A surface that mixes exposed methionines with aspartates, a glutamine and open stretches of backbone poses a double problem: a binder has to cover the greasy side chains while giving the polar groups partners as good as the water they lose. Here that surface belongs to a bacterial Roadblock/LAMTOR2 domain-containing protein, and the binder is a nanobody of 113 residues. All structures and outcomes below are computed predictions, and none has been tested by experiment.

The target sequence is: MSLDAQITAAMASVPECIAAGYVDMSTGMLMSVRTLETHPQEVLDMVAAATADLFQGPTVSEIERRFKRERGLPPNREIRYFKEMLVLSENLIHVFLRAPSHPDHAAVFVTRRTANVGMVLTKARMSMQALGEAVQGPAAG

The starting nanobody is: EVQLVESGGGVVQPGGSLRLSCVASRIDYGIYLMAWYRQTPGNQRDWLATINSRGSAKYADSVKGRFTVSRDNAKNTVYLQMNSLRPEDTALYYCRDKAHDYWGQGTLVTVSS

Predicted complex (target, then binder):
Amino acid sequence: MSLDAQITAAMASVPECIAAGYVDMSTGMLMSVRTLETHPQEVLDMVAAATADLFQGPTVSEIERRFKRERGLPPNREIRYFKEMLVLSENLIHVFLRAPSHPDHAAVFVTRRTANVGMVLTKARMSMQALGEAVQGPAAG
Amino acid sequence: EVQLVESGGGVVQPGGSLRLSCVASRIDYGIYLMAWYRQTPGNQRDWLATINSRGSAKYADSVKGRFTVSRDNAKNTVYLQMNSLRPEDTALYYCRDKAHDYWGQGTLVTVSS
């Protein structure tokens, strides 16, 4: 099943979900996105860039560098500390999940604030395996 | 199985133009994120441009304004239009399916008098 189809299925599985997206954080670009309402491409591109900043921006990279130094780890060791982010606004729940199988990928889910946050997180996490498999390269033929 | 085949390389004079093509063959998945790279002997591959399935593109500063990436989804093809070519653009040019981390074999561009 394609990434577009898996994003659509993930959006349907998450309670009161109004948008779902899959981002390559190394480029800050959307790979797939579904929303209930049409949005300008520029807005969708900004969400992808913001997702990359949240997980891998300059401030986050400095935090990771400091933790590596305090633990005596080499500065070039690849450590990704932030795996999941839950952001509650007045009207929305935003869930950002780093893909377990693709460390530079993240999924984003946006739901209404009235959704049960525990169920939103559970369903979002459950969708990550299928999303990862959809972006998996083809098996050797 | 995904295969990426670059074409359109050749010899061109400084100031000239070339258009490279990258044709993707695949089974039942989309081309979500495609990138162009180039490599000179003894160096690592340099990123040039990336385009997503929706047509949004990003460019390296070294080629911004001279190179344009585009795509034709009906043909599973991504293009790199290279204008105002310079001798330092001489390289082996690769396309990459960044979503699936798959590389083509490359097409050679030589810019010389």

Residues are numbered sequentially along each chain, not by an antibody scheme. Every mutation is in the nanobody, and each design is built on and compared with the baseline, the best design so far.

With arginine 54 to serine and serine 56 to threonine, does the nanobody bind more tightly than at the start? No, it is predicted to bind about as tightly, so the baseline stays. In CDR2, Ser54 keeps the arginine's hydrogen bond to target Gln41 but gives up its packing against Val33 and Gln41. Thr56 loses its bond to target Gln41, keeps the one to Asp45, and adds packing against Met29 and Asp45. Losses and gains may cancel.

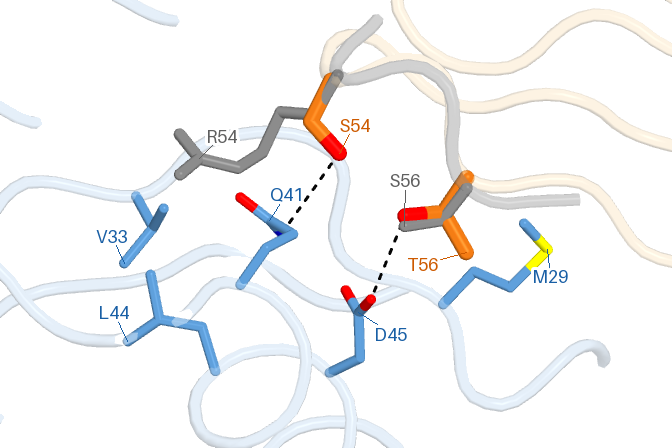
Arginine 54 to serine and serine 56 to threonine near target Met29, Gln41 and Asp45, with old side chains gray, new ones orange and target residues blue. Here and below, any dashes link polar atoms that lie close in one sampled model; the text counts only contacts that most of the models share.

Are threonine 50 to tryptophan and histidine 100 to isoleucine tolerated without loss of affinity? No, predicted affinity falls sharply. In the baseline, Thr50 in CDR2 rests on target Met29, and His100 in CDR3 lies along target Val135, Gln136 and Gly137. The variant cannot be placed reliably on the target. Tryptophan may be too bulky beside the methionine, though either mutation could be responsible.

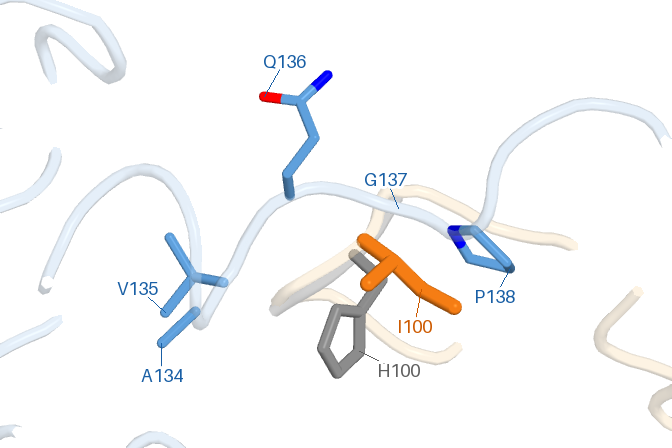
Histidine 100 to isoleucine, overlaid on the baseline pose, beside target Val135, Gln136 and Gly137.

After tyrosine 32 to arginine and serine 56 to glycine, how well does the nanobody bind? Far less well, by prediction. Tyr32 in CDR1 normally sits against target Leu3, Asp4 and Met31 and hydrogen-bonds to the backbone of Leu3 and Asp4. Arginine is a poor copy of that ring, and glycine has no hydroxyl for target Gln41 and Asp45, which may be why no dependable complex emerges.

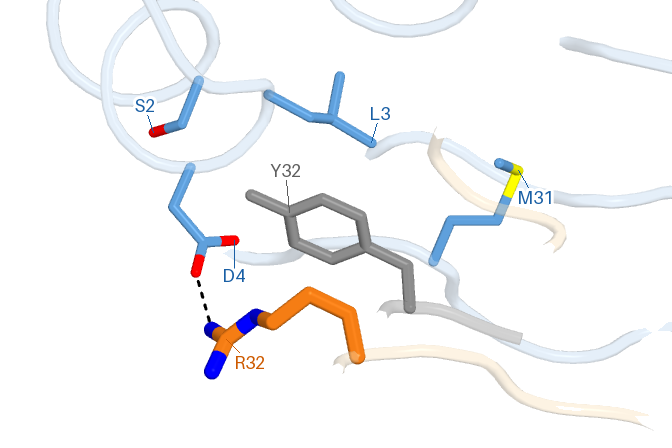
Tyrosine 32 to arginine beside target Leu3, Asp4 and Met31.

With tyrosine 32 to phenylalanine and alanine 57 to asparagine, does the nanobody still hold on as well? No, its computed hold is much weaker, and its position is uncertain. Phenylalanine keeps the ring but lacks the hydroxyl, the likely link to the target backbone. Ala57 in CDR2 only grazes target Met29, so the hydroxyl is the stronger suspect, although the larger asparagine could also interfere.

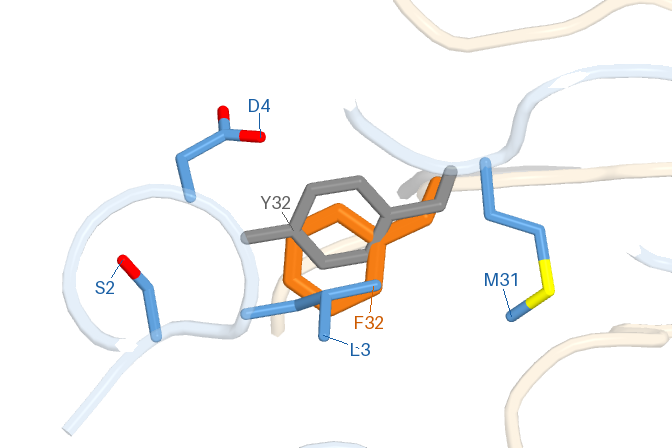
Tyrosine 32 to phenylalanine beside target Leu3, Asp4 and Met31.

Does the design with leucine 33 to asparagine and lysine 58 to glutamine bind more tightly than the baseline? No, it is predicted to bind far less tightly. Leu33 in CDR1 nestles against target Asp24, Met29 and Met31, while Lys58 in CDR2 leans on Met29 and hydrogen-bonds to the backbone of target Thr27. The variant has no trustworthy bound structure, but a polar amide is plausibly a poor cover for methionines.

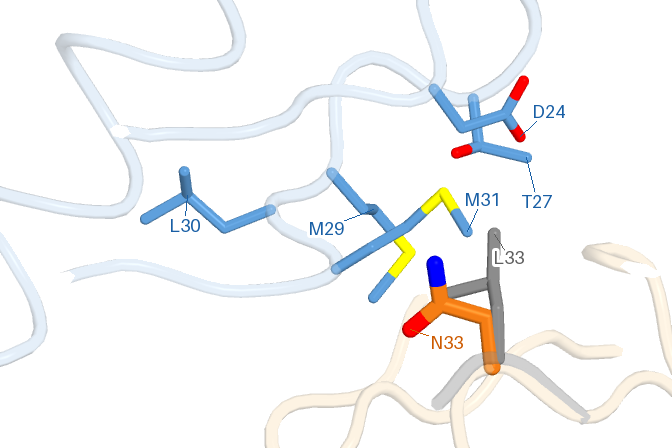
Leucine 33 to asparagine, overlaid on the baseline pose, near target Asp24, Met29 and Met31.

Can the nanobody take threonine 50 to asparagine and serine 56 to asparagine without losing affinity? No, much of the modelled affinity goes. Thr50 meets target Met29 and Ser56 bonds to target Gln41 and Asp45, whereas the asparagines cannot be placed with confidence. Longer side chains may not fit these close quarters, though the two effects cannot be separated.

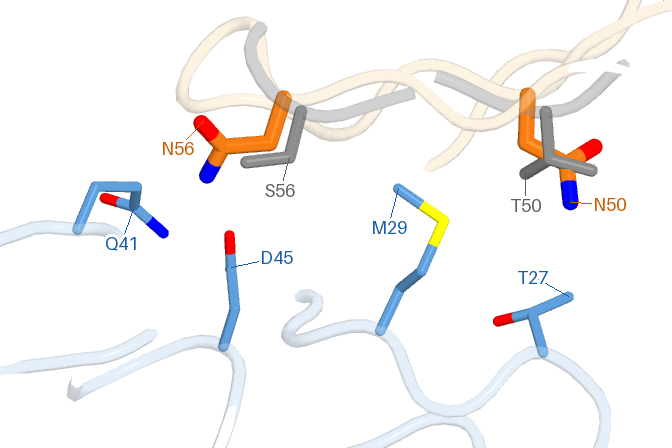
Threonine 50 to asparagine and serine 56 to asparagine near target Met29, Gln41 and Asp45.

How well does the nanobody bind after alanine 57 to threonine and alanine 99 to threonine? Better than before, the prediction says, and this design becomes the baseline. Thr57 only skims target Met29, as alanine does. In CDR3, Ala99 is in marginal contact with target Met31, His105 and Val135, whereas Thr99 packs against Met31. That closer fit is a plausible source of the gain, but neither mutation is tested alone.

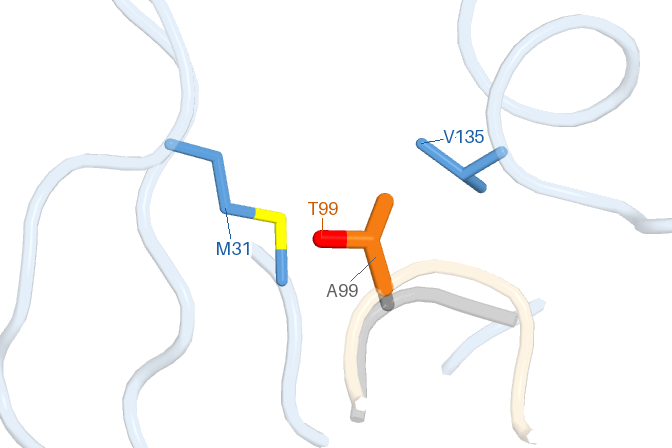
Alanine 99 to threonine beside target Met31 and Val135.

Does a design with tyrosine 32 to proline and lysine 58 to methionine hold the target as well as before? No, it is expected to hold on far less well, and no clear binding mode appears. Proline removes the ring that covers target Leu3 and Met31 and may distort CDR1. Methionine could still lie against target Met29, but its side chain cannot donate a hydrogen bond to the Thr27 backbone.

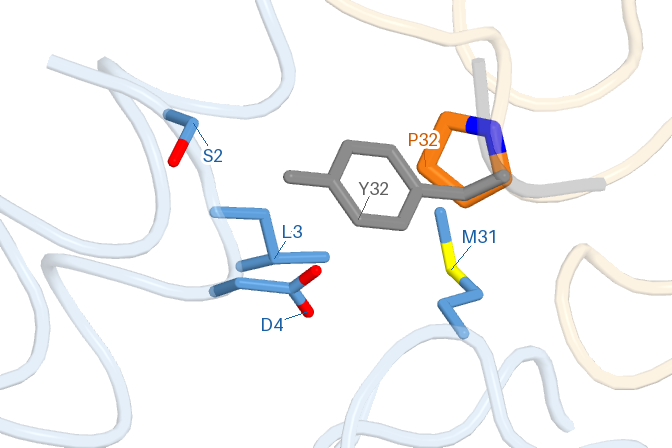
Tyrosine 32 to proline beside target Leu3, Asp4 and Met31.

Do leucine 33 to proline and threonine 99 to phenylalanine tighten binding? No, computed binding is far weaker. Both original residues press on target Met31, and the variant finds no reliable position. Proline probably cannot replace leucine's reach across the methionines, and phenylalanine may overfill the space that threonine occupies.

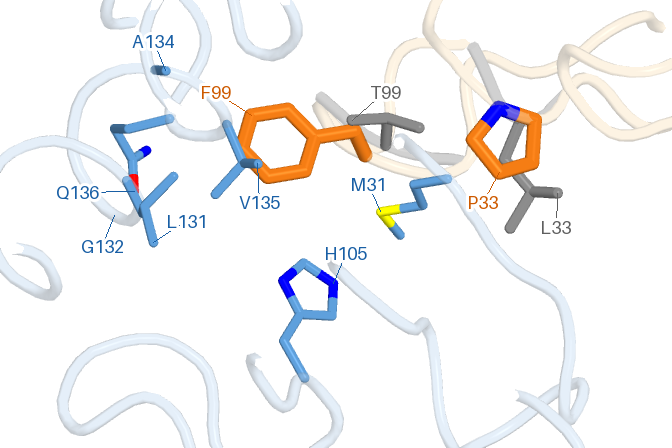
Leucine 33 to proline and threonine 99 to phenylalanine, overlaid on the baseline pose, near target Met31, His105 and Val135.

Are tyrosine 32 to phenylalanine and threonine 99 to serine tolerated? No, the predicted loss of affinity is large, and the bound arrangement is unresolved. Position 32 loses only a hydroxyl, where tyrosine bonds to the target backbone, and position 99 only a methyl, where threonine meets target Met31. Phenylalanine at 32 has now fared badly with two different partners, which points to the hydroxyl without proving it.

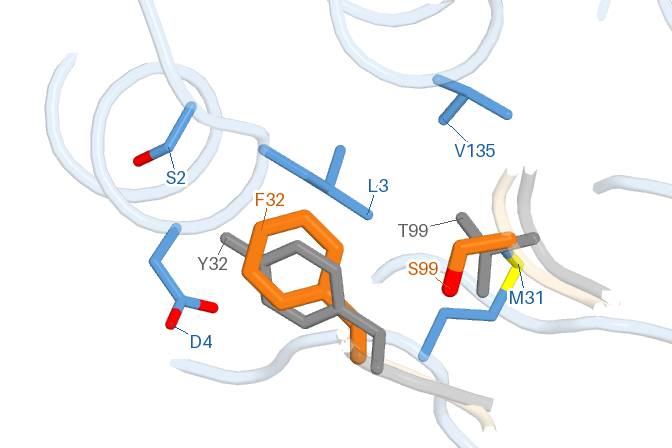
Tyrosine 32 to phenylalanine and threonine 99 to serine near target Leu3, Asp4, Met31 and Val135.

After arginine 54 to phenylalanine and threonine 99 to histidine, how well does the nanobody bind? It is predicted to bind less well. Phe54 lies against target Leu30 and Val33 but loses arginine's hydrogen bond to Gln41. His99 keeps target Met31, adds packing against His105 and Val135, and bonds to the Val135 backbone, while the nanobody's Lys98 loses its contact with target Thr27. The new contacts apparently do not repay those given up.

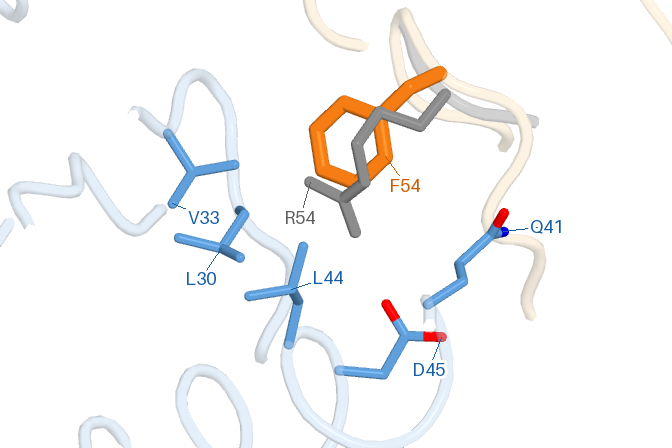
Arginine 54 to phenylalanine near target Leu30, Val33 and Gln41.

With glycine 30 to aspartate and tyrosine 102 to methionine, does the nanobody still hold on as well? Yes, and the prediction is that it holds even better, so both mutations join the baseline. Gly30 in CDR1 has no lasting target contact, and Asp30 merely brushes target Ser2. In CDR3, Met102 grazes target Pro138 much as tyrosine does. These contacts do not explain the gain.

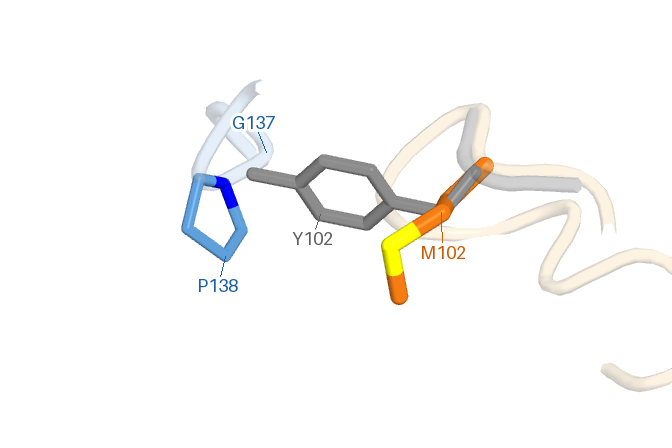
Tyrosine 102 to methionine beside target Gly137 and Pro138.

Does the design with tyrosine 29 to isoleucine and threonine 99 to aspartate bind more tightly than this baseline? No, modelled binding is much weaker, with no convincing complex. The nanobody's Tyr29 in CDR1 makes no persistent target contact, while Thr99 now rests against target Val135 as well as Met31. Burying a carboxylate there is probably costly, though the mutation at 29 could also alter the loop.

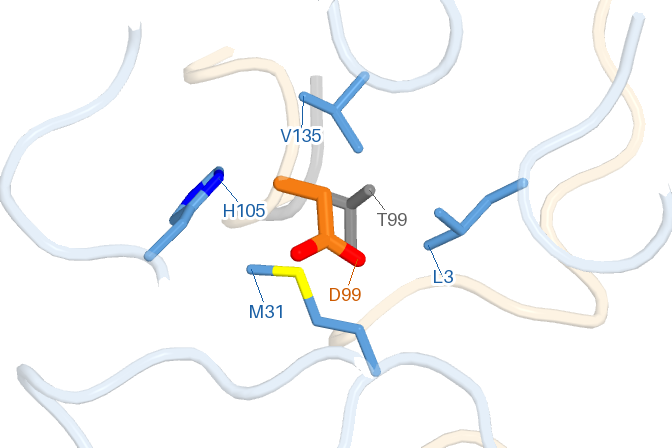
Threonine 99 to aspartate, overlaid on the baseline pose, near target Met31, His105 and Val135.

Does affinity survive asparagine 52 to lysine and lysine 98 to arginine? No, it is predicted to drop steeply. Asn52 in CDR2 touches target Met29 and hydrogen-bonds to the Leu30 backbone. Lys98 in CDR3 forms a salt bridge with target Asp24 and lies against Thr27. The variant's contacts are uncertain, but lysine may be too long for the backbone bond, and arginine, despite keeping the charge, may fit differently.

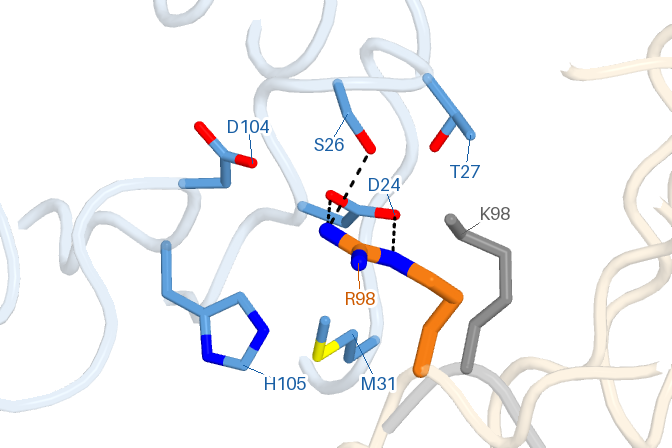
Lysine 98 to arginine near target Asp24, Ser26 and Thr27.

How well does the nanobody bind after arginine 54 to serine and threonine 99 to isoleucine? Much less well, as computed. In this baseline Arg54 lies along target Gln41 and Leu44 and forms a salt bridge with Asp45, whereas Ser54 offers only a hydrogen bond to Gln41. Ile99 still meets target Met31 and Val135, but the nanobody's His100 loses Val135. Serine at 54 appears in the first design without a net cost, when that arginine has no salt bridge to lose, so the drop may reflect the lost bridge, crowding by isoleucine, or both.

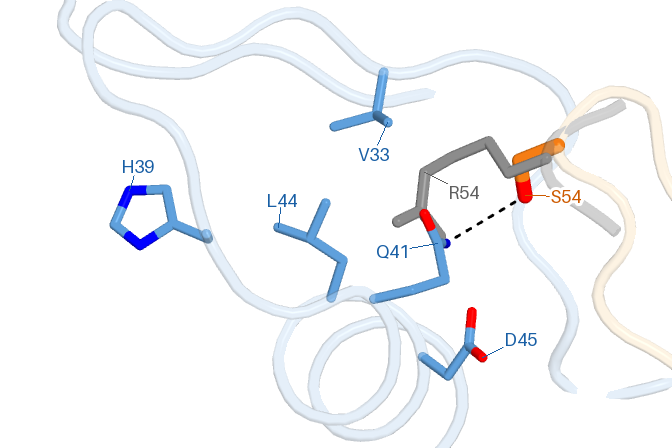
Arginine 54 to serine near target Gln41, Leu44 and Asp45.

With leucine 33 to asparagine and glycine 55 to proline, is the target held as well as before? No, the predicted hold is far weaker. Asn33 keeps target Met31 and gains a bond to the Leu30 backbone, but gives up leucine's packing against Asp24 and Met29. In CDR2, Pro55 loses glycine's faint contact with target Gln41, Ser53 loses its bond to the backbone of target Met31, and Arg54 leaves target Leu44. Poorer methionine cover and a loop reshaped by proline may both contribute.

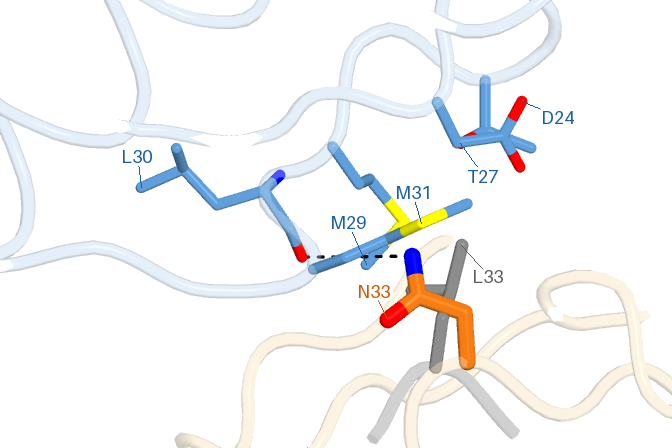
Leucine 33 to asparagine near target Asp24, Met29, Leu30 and Met31.

Do asparagine 52 to aspartate and lysine 58 to asparagine give tighter binding than the baseline? No, binding is expected to be far looser, and no reliable arrangement is found. The original residues flank target Met29 and bond to the backbone of Leu30 and Thr27, respectively. Aspartate lacks the amide's hydrogen-bond donor, and asparagine lacks lysine's reach. Both also make the nanobody more negative, which probably suits this acidic site poorly.

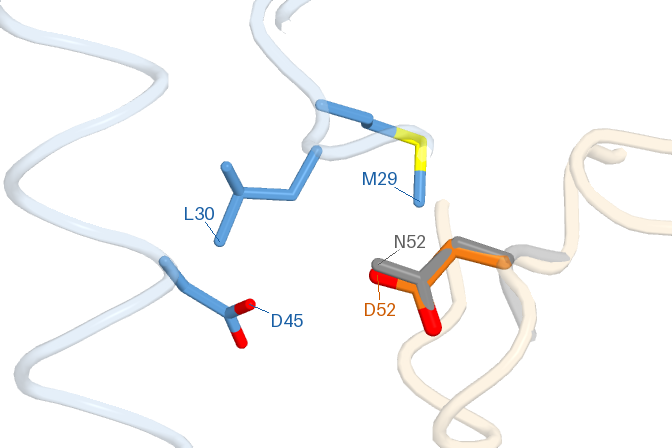
Asparagine 52 to aspartate, overlaid on the baseline pose, near target Met29, Leu30 and Asp45.

Are tyrosine 29 to asparagine and serine 56 to threonine tolerated without loss of affinity? No, predicted affinity falls. Thr56 keeps serine's bonds to target Gln41 and Asp45 and adds packing against Met29 and Asp45, while the nanobody's Asn29 comes just within reach of target Ser2. Elsewhere, its Asp30 ends up near the like-charged target Asp4, Ser53 loses its bond to target Met31, and Arg54 loses target Leu44. Since the first design carries Thr56 without a net cost, these indirect shifts may be the cause.

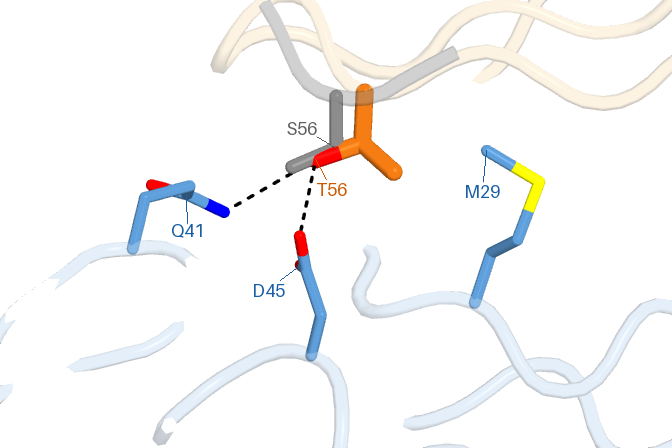
Serine 56 to threonine near target Met29, Gln41 and Asp45.

The best design therefore carries glycine 30 to aspartate, alanine 57 to threonine, alanine 99 to threonine and tyrosine 102 to methionine. It is predicted to bind far better than the starting nanobody, with a confidently modelled interface.

Its sequence is: EVQLVESGGGVVQPGGSLRLSCVASRIDYDIYLMAWYRQTPGNQRDWLATINSRGSTKYADSVKGRFTVSRDNAKNTVYLQMNSLRPEDTALYYCRDKTHDMWGQGTLVTVSS

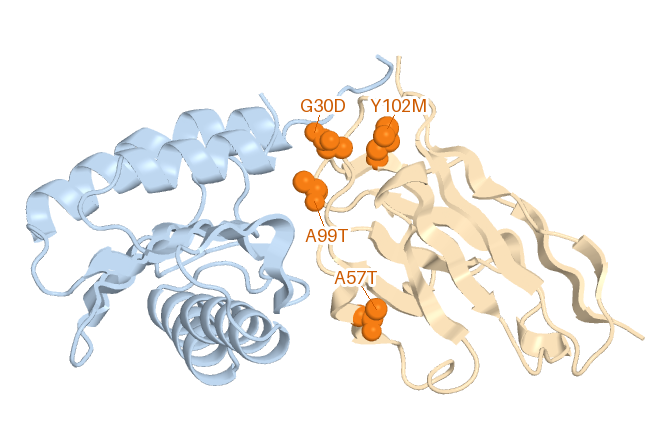
The whole final complex, with the target pale blue, the nanobody pale orange and the side chains that differ from the start as orange spheres.

The predictions favor a binder that covers target Met29 and Met31 snugly and hydrogen-bonds to the backbone around them, although paired mutations make each single assignment an inference. The cover comes from hydrophobic Leu33, compact threonines at 50 and 99, and the ring of Tyr32. The backbone bonds come from Tyr32, apparently through its hydroxyl, and from Asn52, Ser53 and Lys58. Positive side chains answer the target's acids, Lys98 pairing with Asp24 and Arg54 with Asp45, while a small hydroxyl side chain at 56 serves target Gln41 and Asp45 and His100 rests on target Val135.

The predictions argue against amides or proline in place of Leu33, any tested replacement of Tyr32, larger or charged residues at 99, and new negative charge close to the target's aspartates. They favor keeping the established contacts and varying positions that touch the target only lightly, which is where the gains arise, while checking that neighboring residues keep their hold.